# Mutating an antibody against a Bacteroidota toxin

The target is a toxin from Bacteroidota.

Target sequence: MAKIRLSRKAIADLDGIWDYTVETWSEDQAVVYYRQIHTSILGLNRLPAFLEKKYEIIKPGLMGHKVGHHIIFYRKHRDGSIWVVRILHERMDYQRHLKATYGP

Starting antibody Fv, numbered sequentially along each chain: VH: EVQLVESGGGLVKPGGSLRLSCAASGYTDDWDFTHWVRQAPGKGLEWIGYIIIGIGKTHYNEKFKTRFTISVDKAKNSAYLQMNSLRAEDTAVYYCTRSRVGNRAFLYWGQGTLVTVSS VL: DIQMTQSPSSLSASVGDRVTITCRASEDISNKLAWYQQKPGKVPKLLIYDASSLQTGVPSRFSGTGSGTDYTLTISSLQPEDVATYFCQQTKTTPLTFGQGTKLEIK

Predicted complex (target, then binder):
Amino acid sequence: MAKIRLSRKAIADLDGIWDYTVETWSEDQAVVYYRQIHTSILGLNRLPAFLEKKYEIIKPGLMGHKVGHHIIFYRKHRDGSIWVVRILHERMDYQRHLKATYGP
Amino acid sequence: EVQLVESGGGLVKPGGSLRLSCAASGYTDDWDFTHWVRQAPGKGLEWIGYIIIGIGKTHYNEKFKTRFTISVDKAKNSAYLQMNSLRAEDTAVYYCTRSRVGNRAFLYWGQGTLVTVSS
Amino acid sequence: DIQMTQSPSSLSASVGDRVTITCRASEDISNKLAWYQQKPGKVPKLLIYDASSLQTGVPSRFSGTGSGTDYTLTISSLQPEDVATYFCQQTKTTPLTFGQGTKLEIK
């Protein structure tokens, strides 16, 4: 019933994180980090409120959760489903990247 | 414990193609590495590449990259090796194996499946 | 690619003998080395991982030592069932590579 879904851009973000981590560190470290992010995504529907950060300035209803050096940007729908919009590095310009996600 | 069973080996002519299967049963971990390794008769072992079942990421020995493709069907707990443009030197027993994150030693081995490439 | 060279290529020994097999990597592999036993007509079996860690269920007469580029497998007292070909494998980086094997026979 309640589902966690990733946007096409969030899937691409994960692929980029994998490629970067493999190139910079190793396949083993890429698995460890990818698993950490994947586990955090699966736990978003049970995330305590104090760990959810609101990014209302960027878009009404947008939430974020930090994992390692990345932030999982997501929205909650009325039916309890969660849509992961982007997974961006903590030092990126969120407005620029999330603006491209939502478009004109 | 994991049990691995290879299938799909046989006799094929040079230039032909063959698809091998590796079915897994017992405890499975989507984050483990599933490898293909081959052994020519009376010879040593040669690593072909891996796939991580849960995320579909692959890596290949450059020697095989253009002719061999590794894939997965998670619903069947199976990995596949597609071999194209086969040559006589590809004659070998082909094994699937498993290793865990942080240790590329091969703890679990299938029984192997024989591929013979001959005119 | 990291090349693995085993020595000797073959060896005959008597039951009860201490047997050593060596494996040399073309560069430092930081103890990321595995040893396998392959009995005639059988699939390889993991004996040792991380150079010196004995895999569960492997007899204690098997041991591994070494560091850097040089590694050794030792059988402290050879048994008849130890007739096999032994392979080392570096587990540090892809492509994963194996030694050419050491065939062990009983005199």

All structures and binding effects here are computational predictions, and none was measured.

## Mutant 1

Heavy-chain I52R and R104H, with light-chain T94F, are expected to hurt badly compared with the starting antibody, which remains the reference. In the reference, heavy-chain Ile52 (CDR-H2) rests against target Trp18, and Arg104 (CDR-H3) forms salt bridges with target Glu27 and Asp28. Light-chain Thr94 (CDR-L3) only grazes Glu27. The mutant cannot be placed reliably, and no single mutation can be blamed.

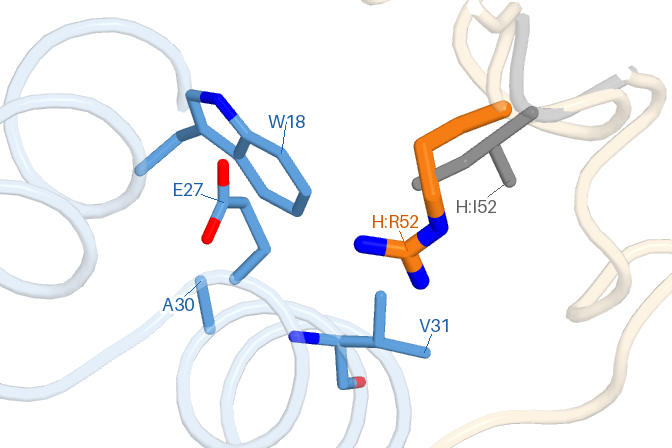
Heavy-chain I52R is overlaid on the earlier pose near target Trp18, Glu27 and Val31, with the old side chain gray, the new one orange and the target blue. Each close-up shows one of several predicted models, with close polar atoms joined by dashes; some don't hold up in repeat predictions, and the text doesn't count them.

## Mutant 2

Heavy-chain K57D is expected to hurt. Lys57, in CDR-H2, forms a salt bridge with target Asp15 and lies against target Trp18. Aspartate is shorter and reverses the charge, so repulsion from Asp15 is a likely cause, although the mutant's pose is uncertain.

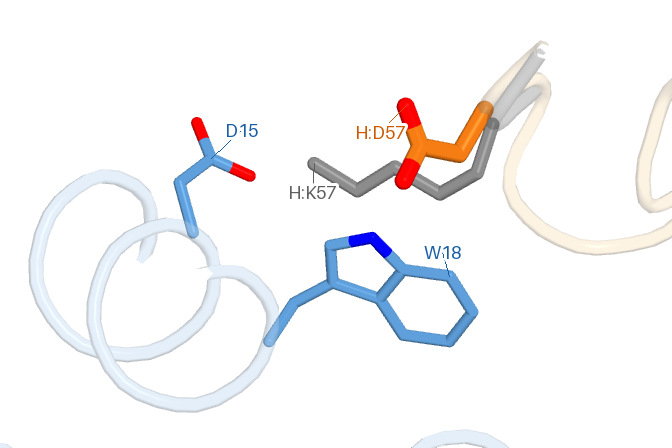
Heavy-chain K57D is overlaid on the earlier pose beside target Asp15 and Trp18.

## Mutant 3

Combining heavy-chain Y50H, I52Y and R104L is expected to hurt severely. Tyr50 (CDR-H2) only brushes target Glu27 in the reference. Tyrosine at 52 may be too bulky beside target Trp18, and leucine cannot make the salt bridges of Arg104. With no dependable pose, the cause stays open.

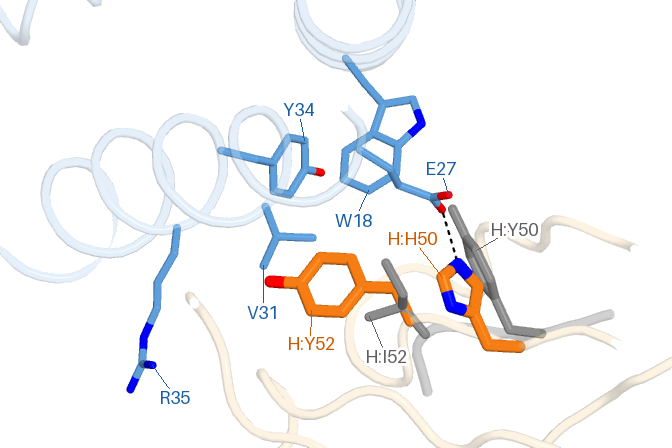
Heavy-chain I52Y and Y50H are shown with target Trp18, Glu27, Val31 and Tyr34.

## Mutant 4

Heavy-chain R104G is expected to make little difference, and the reference stays. Glycine gives up the salt bridges to target Glu27 and Asp28, and heavy-chain Asp29 (CDR-H1) loses its bridge to target Arg35. These pairs seem dispensable here, perhaps because pairing charges barely repays the cost of removing their surrounding water.

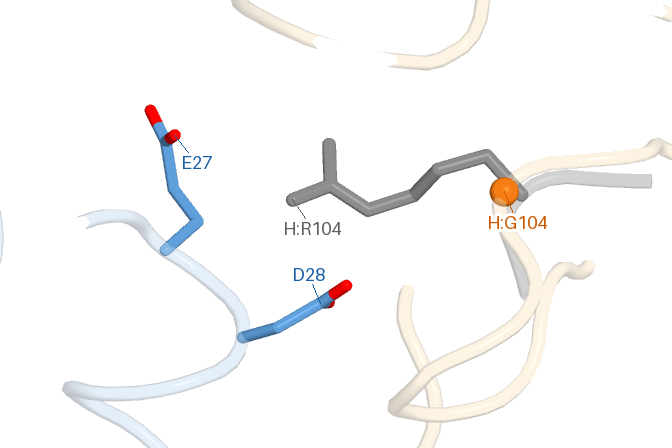
Heavy-chain R104G is shown with target Glu27 and Asp28.

## Mutant 5

Together, heavy-chain R100K and light-chain T94F are expected to help, and this mutant becomes the reference. Neither residue at 100 (CDR-H3) keeps contact with the target. Phe94 settles against target Glu27, which threonine only grazed, and heavy-chain His59 (CDR-H2) gains a hydrogen bond to that glutamate. Heavy-chain Asp29 loses its salt bridge to target Arg35, and Arg104 its bridge to Glu27. A snugger fit around Glu27 may outweigh these losses, but neither mutation is tested alone.

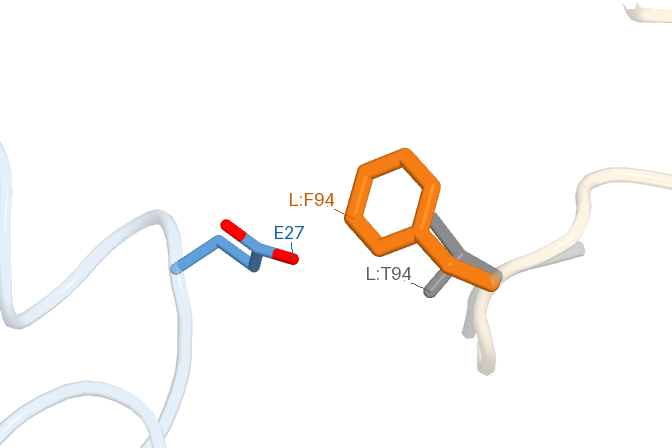
Light-chain T94F is shown beside target Glu27.

## Mutant 6

Heavy-chain F33G with K57F is expected to hurt greatly. Phe33 (CDR-H1) covers target Glu27 and Val31, and glycine has no side chain to fill that space. Phenylalanine at 57 cannot pair with target Asp15. Either loss could explain why the model finds no reliable placement.

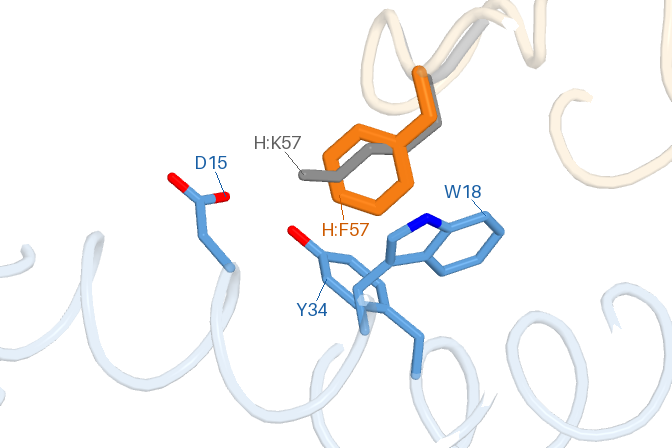
Heavy-chain K57F is overlaid on the earlier pose near target Asp15, Trp18 and Tyr34.

## Mutant 7

The heavy-chain pair Y50R and V101L is expected to hurt badly. In the current reference, Tyr50 both hydrogen-bonds to target Glu27 and leans against it; arginine offers a salt bridge instead. Val101 (CDR-H3) touches target Asp28 and Val31, whereas leucine keeps only Val31.

Heavy-chain His59 gains packing against Glu27, but Phe33 loses it, and the backbone hydrogen bond from Gly102 to Asp28 disappears. The new charge pair apparently cannot make up for the disturbed fit.

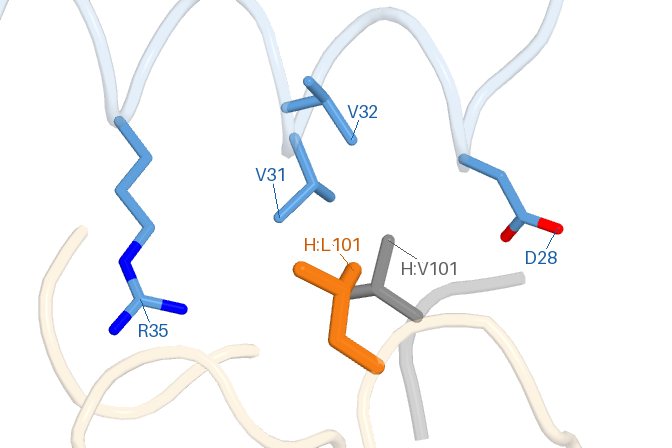
Heavy-chain V101L is shown with target Asp28, Val31, Val32 and Arg35.

## Mutant 8

Heavy-chain F33W and I52R, plus light-chain F94L, are expected to hurt heavily. Larger side chains replace Phe33, against target Glu27 and Val31, and Ile52, against target Trp18. Leucine replaces the ring at 94 beside Glu27. Crowding is plausible, but the pose is too uncertain to confirm it.

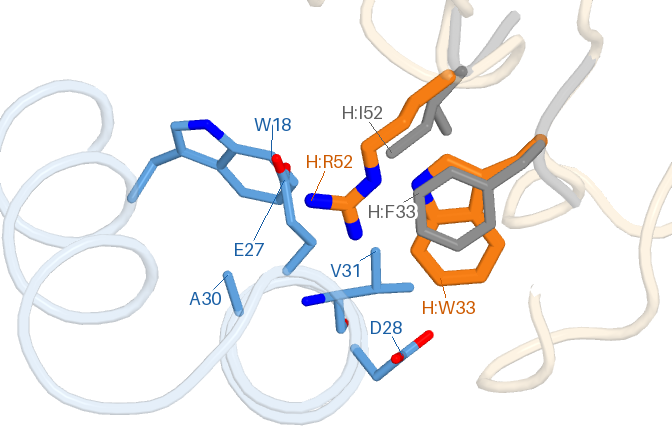
Heavy-chain I52R and F33W are overlaid on the earlier pose near target Trp18, Glu27 and Val31.

## Mutant 9

Heavy-chain H59L and G102K, combined with light-chain F94H, are expected to hurt a great deal. Leu59 cannot keep the hydrogen bond to target Glu27, and His94 only skims that residue. Lys102 loses the backbone hydrogen bond that glycine made to target Asp28, possibly because the CDR-H3 loop must adjust to a side chain. Heavy-chain Arg104 regains its salt bridge to Glu27, seemingly too little compensation.

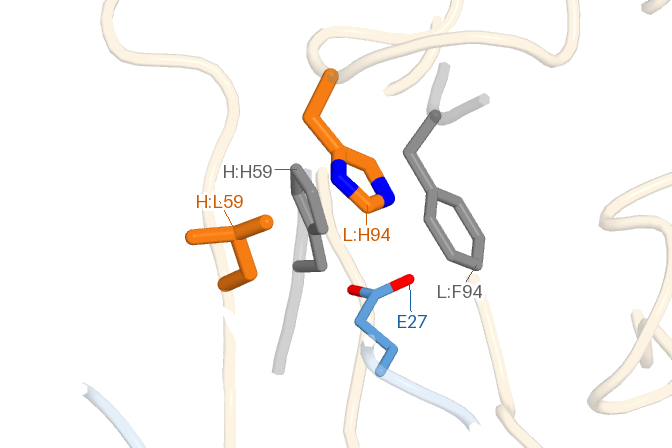
Light-chain F94H and heavy-chain H59L are shown around target Glu27.

## Mutant 10

On its own, heavy-chain K57Y is expected to hurt severely, and it leaves no trustworthy pose. Tyrosine could in principle stack with target Trp18, but cannot form a salt bridge with target Asp15. As with K57D, the result suggests that this position needs a long, positively charged side chain.

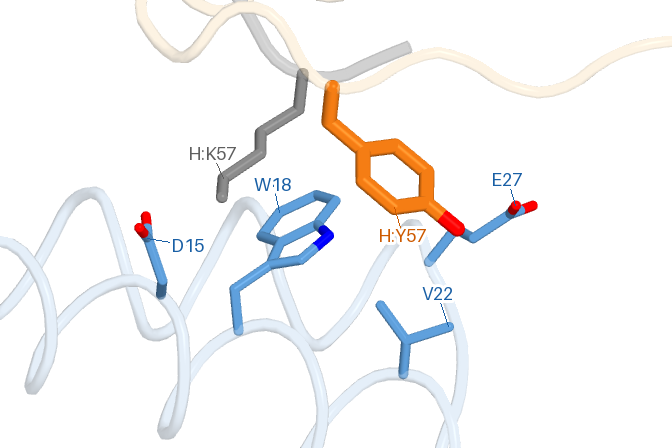
Heavy-chain K57Y is shown with target Asp15, Trp18 and Val22.

## Mutant 11

Heavy-chain K57R and light-chain F94I together are expected to hurt. Arg57 keeps the salt bridge to target Asp15 and lies against both Asp15 and Trp18. Ile94, however, scarcely reaches target Glu27, and heavy-chain Phe33 loses its packing there, although Arg104 regains a salt bridge. The looser fit around Glu27 may be responsible, but a cost from Arg57 cannot be excluded.

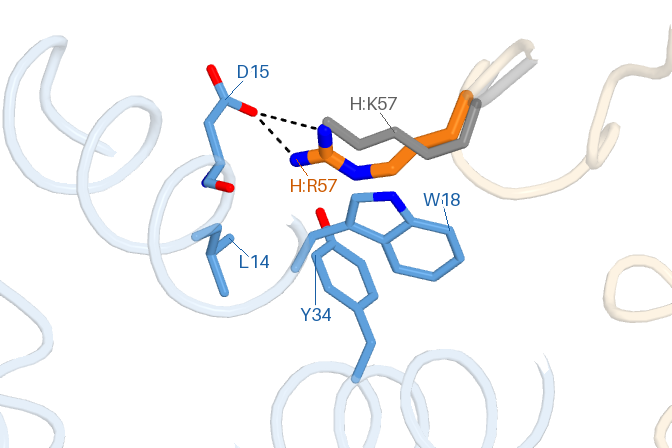
Heavy-chain K57R is shown with target Leu14, Asp15, Trp18 and Tyr34.

## Mutant 12

Heavy-chain D29F and I55V, with light-chain F94H, are expected to hurt badly. Asp29 only brushed target Arg35, and Phe29 makes no lasting contact. Ile55 (CDR-H2) nestles against target Trp18 and Tyr34, while the shorter valine merely grazes Asp15 and Tyr34.

The antibody shifts position: His94 now hydrogen-bonds to target Asp28 and touches Val31, and heavy-chain Val101 leaves both. Lost hydrophobic packing probably contributes to the decline.

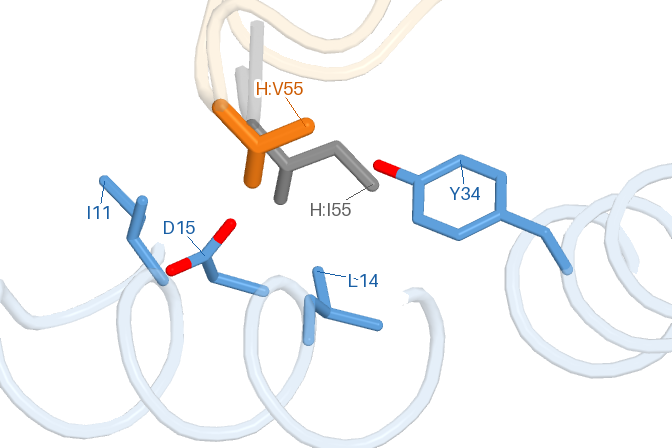
Heavy-chain I55V is shown near target Leu14, Asp15 and Tyr34, with the earlier antibody overlaid on the new pose.

## Mutant 13

The combination of heavy-chain I52V and H59R with light-chain K92L is expected to help, making this mutant the reference. Arg59 turns histidine's hydrogen bond with target Glu27 into a salt bridge. Val52 only brushes target Trp18 and Val31, so the closer packing of isoleucine seems unnecessary. Position 92 (CDR-L3) has no persistent target contact before or after. The new charge pair is a plausible source of the gain, though no mutant isolates it.

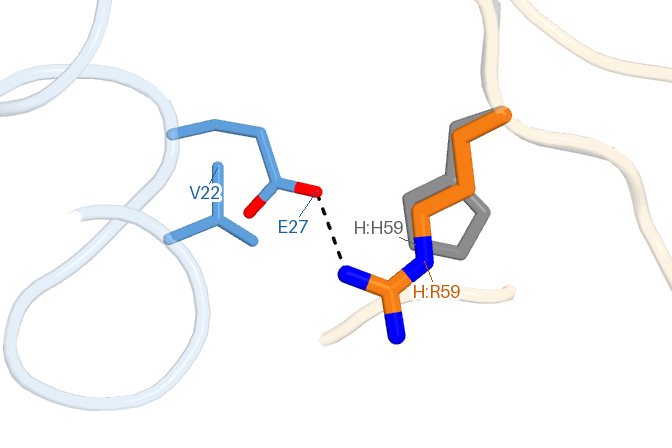
Heavy-chain H59R is shown with target Val22 and Glu27.

## Mutant 14

Heavy-chain V101I with light-chain F94L is expected to hurt greatly. Ile101 still touches target Asp28 and Val31, and Leu94 still lies against target Glu27. Heavy-chain Arg104 loses its salt bridge to Asp28, but mutant 4 tolerated that loss. The contacts do not explain so large an effect.

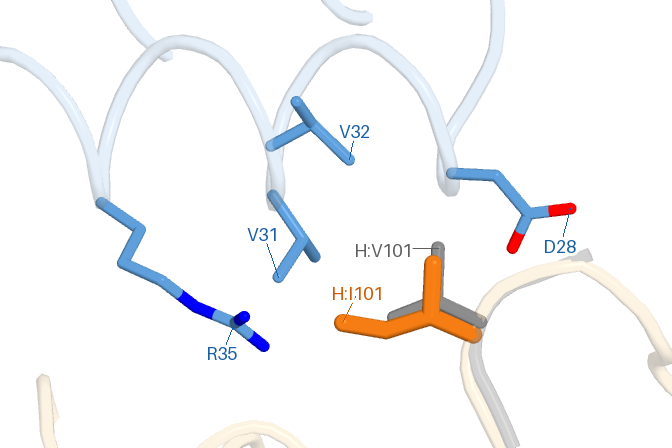
Heavy-chain V101I is shown with target Asp28, Val31, Val32 and Arg35.

## Mutant 15

Heavy-chain G54A is expected to help and is carried into the reference. Neither residue at this CDR-H2 position holds a contact with the target, although heavy-chain Asp29 recovers its salt bridge to target Arg35. The benefit is presumably indirect. Alanine restricts the backbone more than glycine and may steady the loop bearing Ile55 and Lys57.

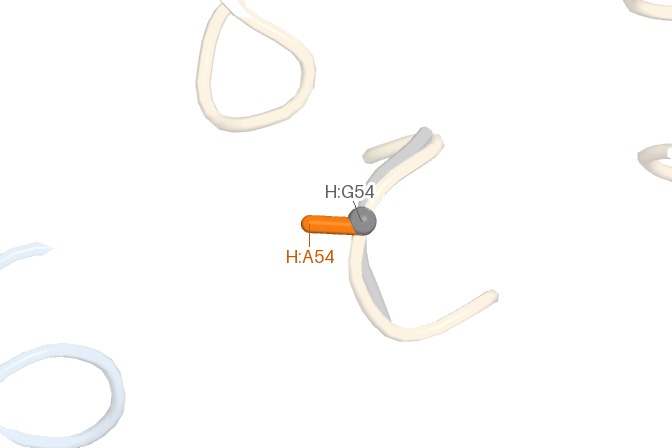
Heavy-chain G54A is shown with no target residue near enough to draw.

## Mutant 16

Heavy-chain Y50K paired with R104I is expected to hurt, so the reference is unchanged. Lys50 trades tyrosine's hydrogen bond and packing against target Glu27 for a salt bridge. Ile104 drops the bridge to target Asp28 and no longer engages the target. Since R104G was neutral in the starting antibody, losing the tyrosine ring is the likelier cause, though this is unproven.

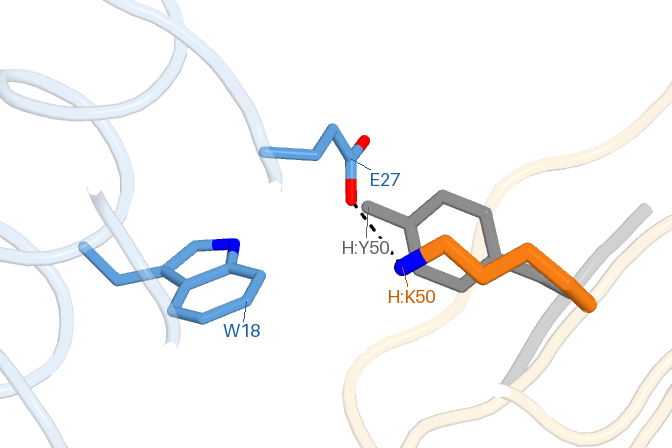
Heavy-chain Y50K is shown with target Trp18 and Glu27.

## The resulting antibody

Mutant 15 is the best overall. It carries heavy-chain I52V, G54A, H59R and R100K, plus light-chain K92L and T94F. It is predicted to bind far better than the starting antibody, with a confidently modelled interface.

Final sequences: VH: EVQLVESGGGLVKPGGSLRLSCAASGYTDDWDFTHWVRQAPGKGLEWIGYIVIAIGKTRYNEKFKTRFTISVDKAKNSAYLQMNSLRAEDTAVYYCTRSKVGNRAFLYWGQGTLVTVSS VL: DIQMTQSPSSLSASVGDRVTITCRASEDISNKLAWYQQKPGKVPKLLIYDASSLQTGVPSRFSGTGSGTDYTLTISSLQPEDVATYFCQQTLTFPLTFGQGTKLEIK

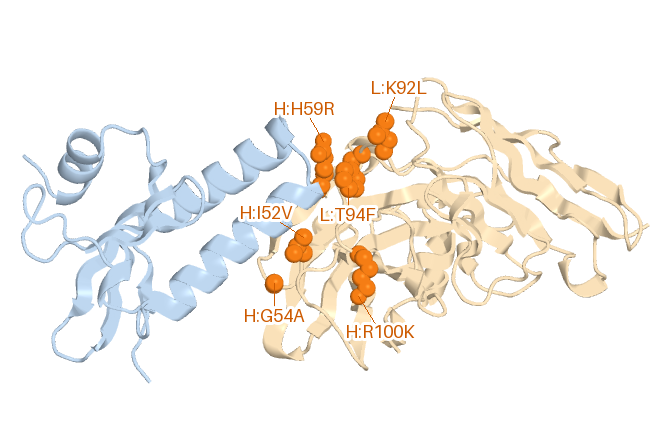
The whole final complex shows the target in pale blue, the antibody in pale orange and the mutated side chains as orange spheres.

## What this target wants

The predictions favor hydrophobic side chains fitted against the toxin's helices. Heavy-chain Trp31 spans target Val31, Tyr34, Arg35 and His38, though it is never mutated here. Heavy-chain Ile55 meets Trp18 and Tyr34, and Phe33 and Val101 flank Val31.

Around target Glu27, they favor aromatic rings at heavy-chain 33 and 50 and light-chain 94, with arginine at heavy-chain 59. Heavy-chain Lys57 suits target Asp15 and Trp18, while Gly102 offers its backbone to Asp28. Alanine is preferred to glycine at heavy-chain 54. The salt bridges from heavy-chain Asp29 and Arg104 appear less important.

The clearest changes to avoid are acidic or aromatic residues at heavy-chain 57. Evidence from combined mutations also argues against bulky residues at heavy-chain 52, enlarging Val101, replacing light-chain Phe94, and trading the ring of heavy-chain Tyr50 for a positive charge.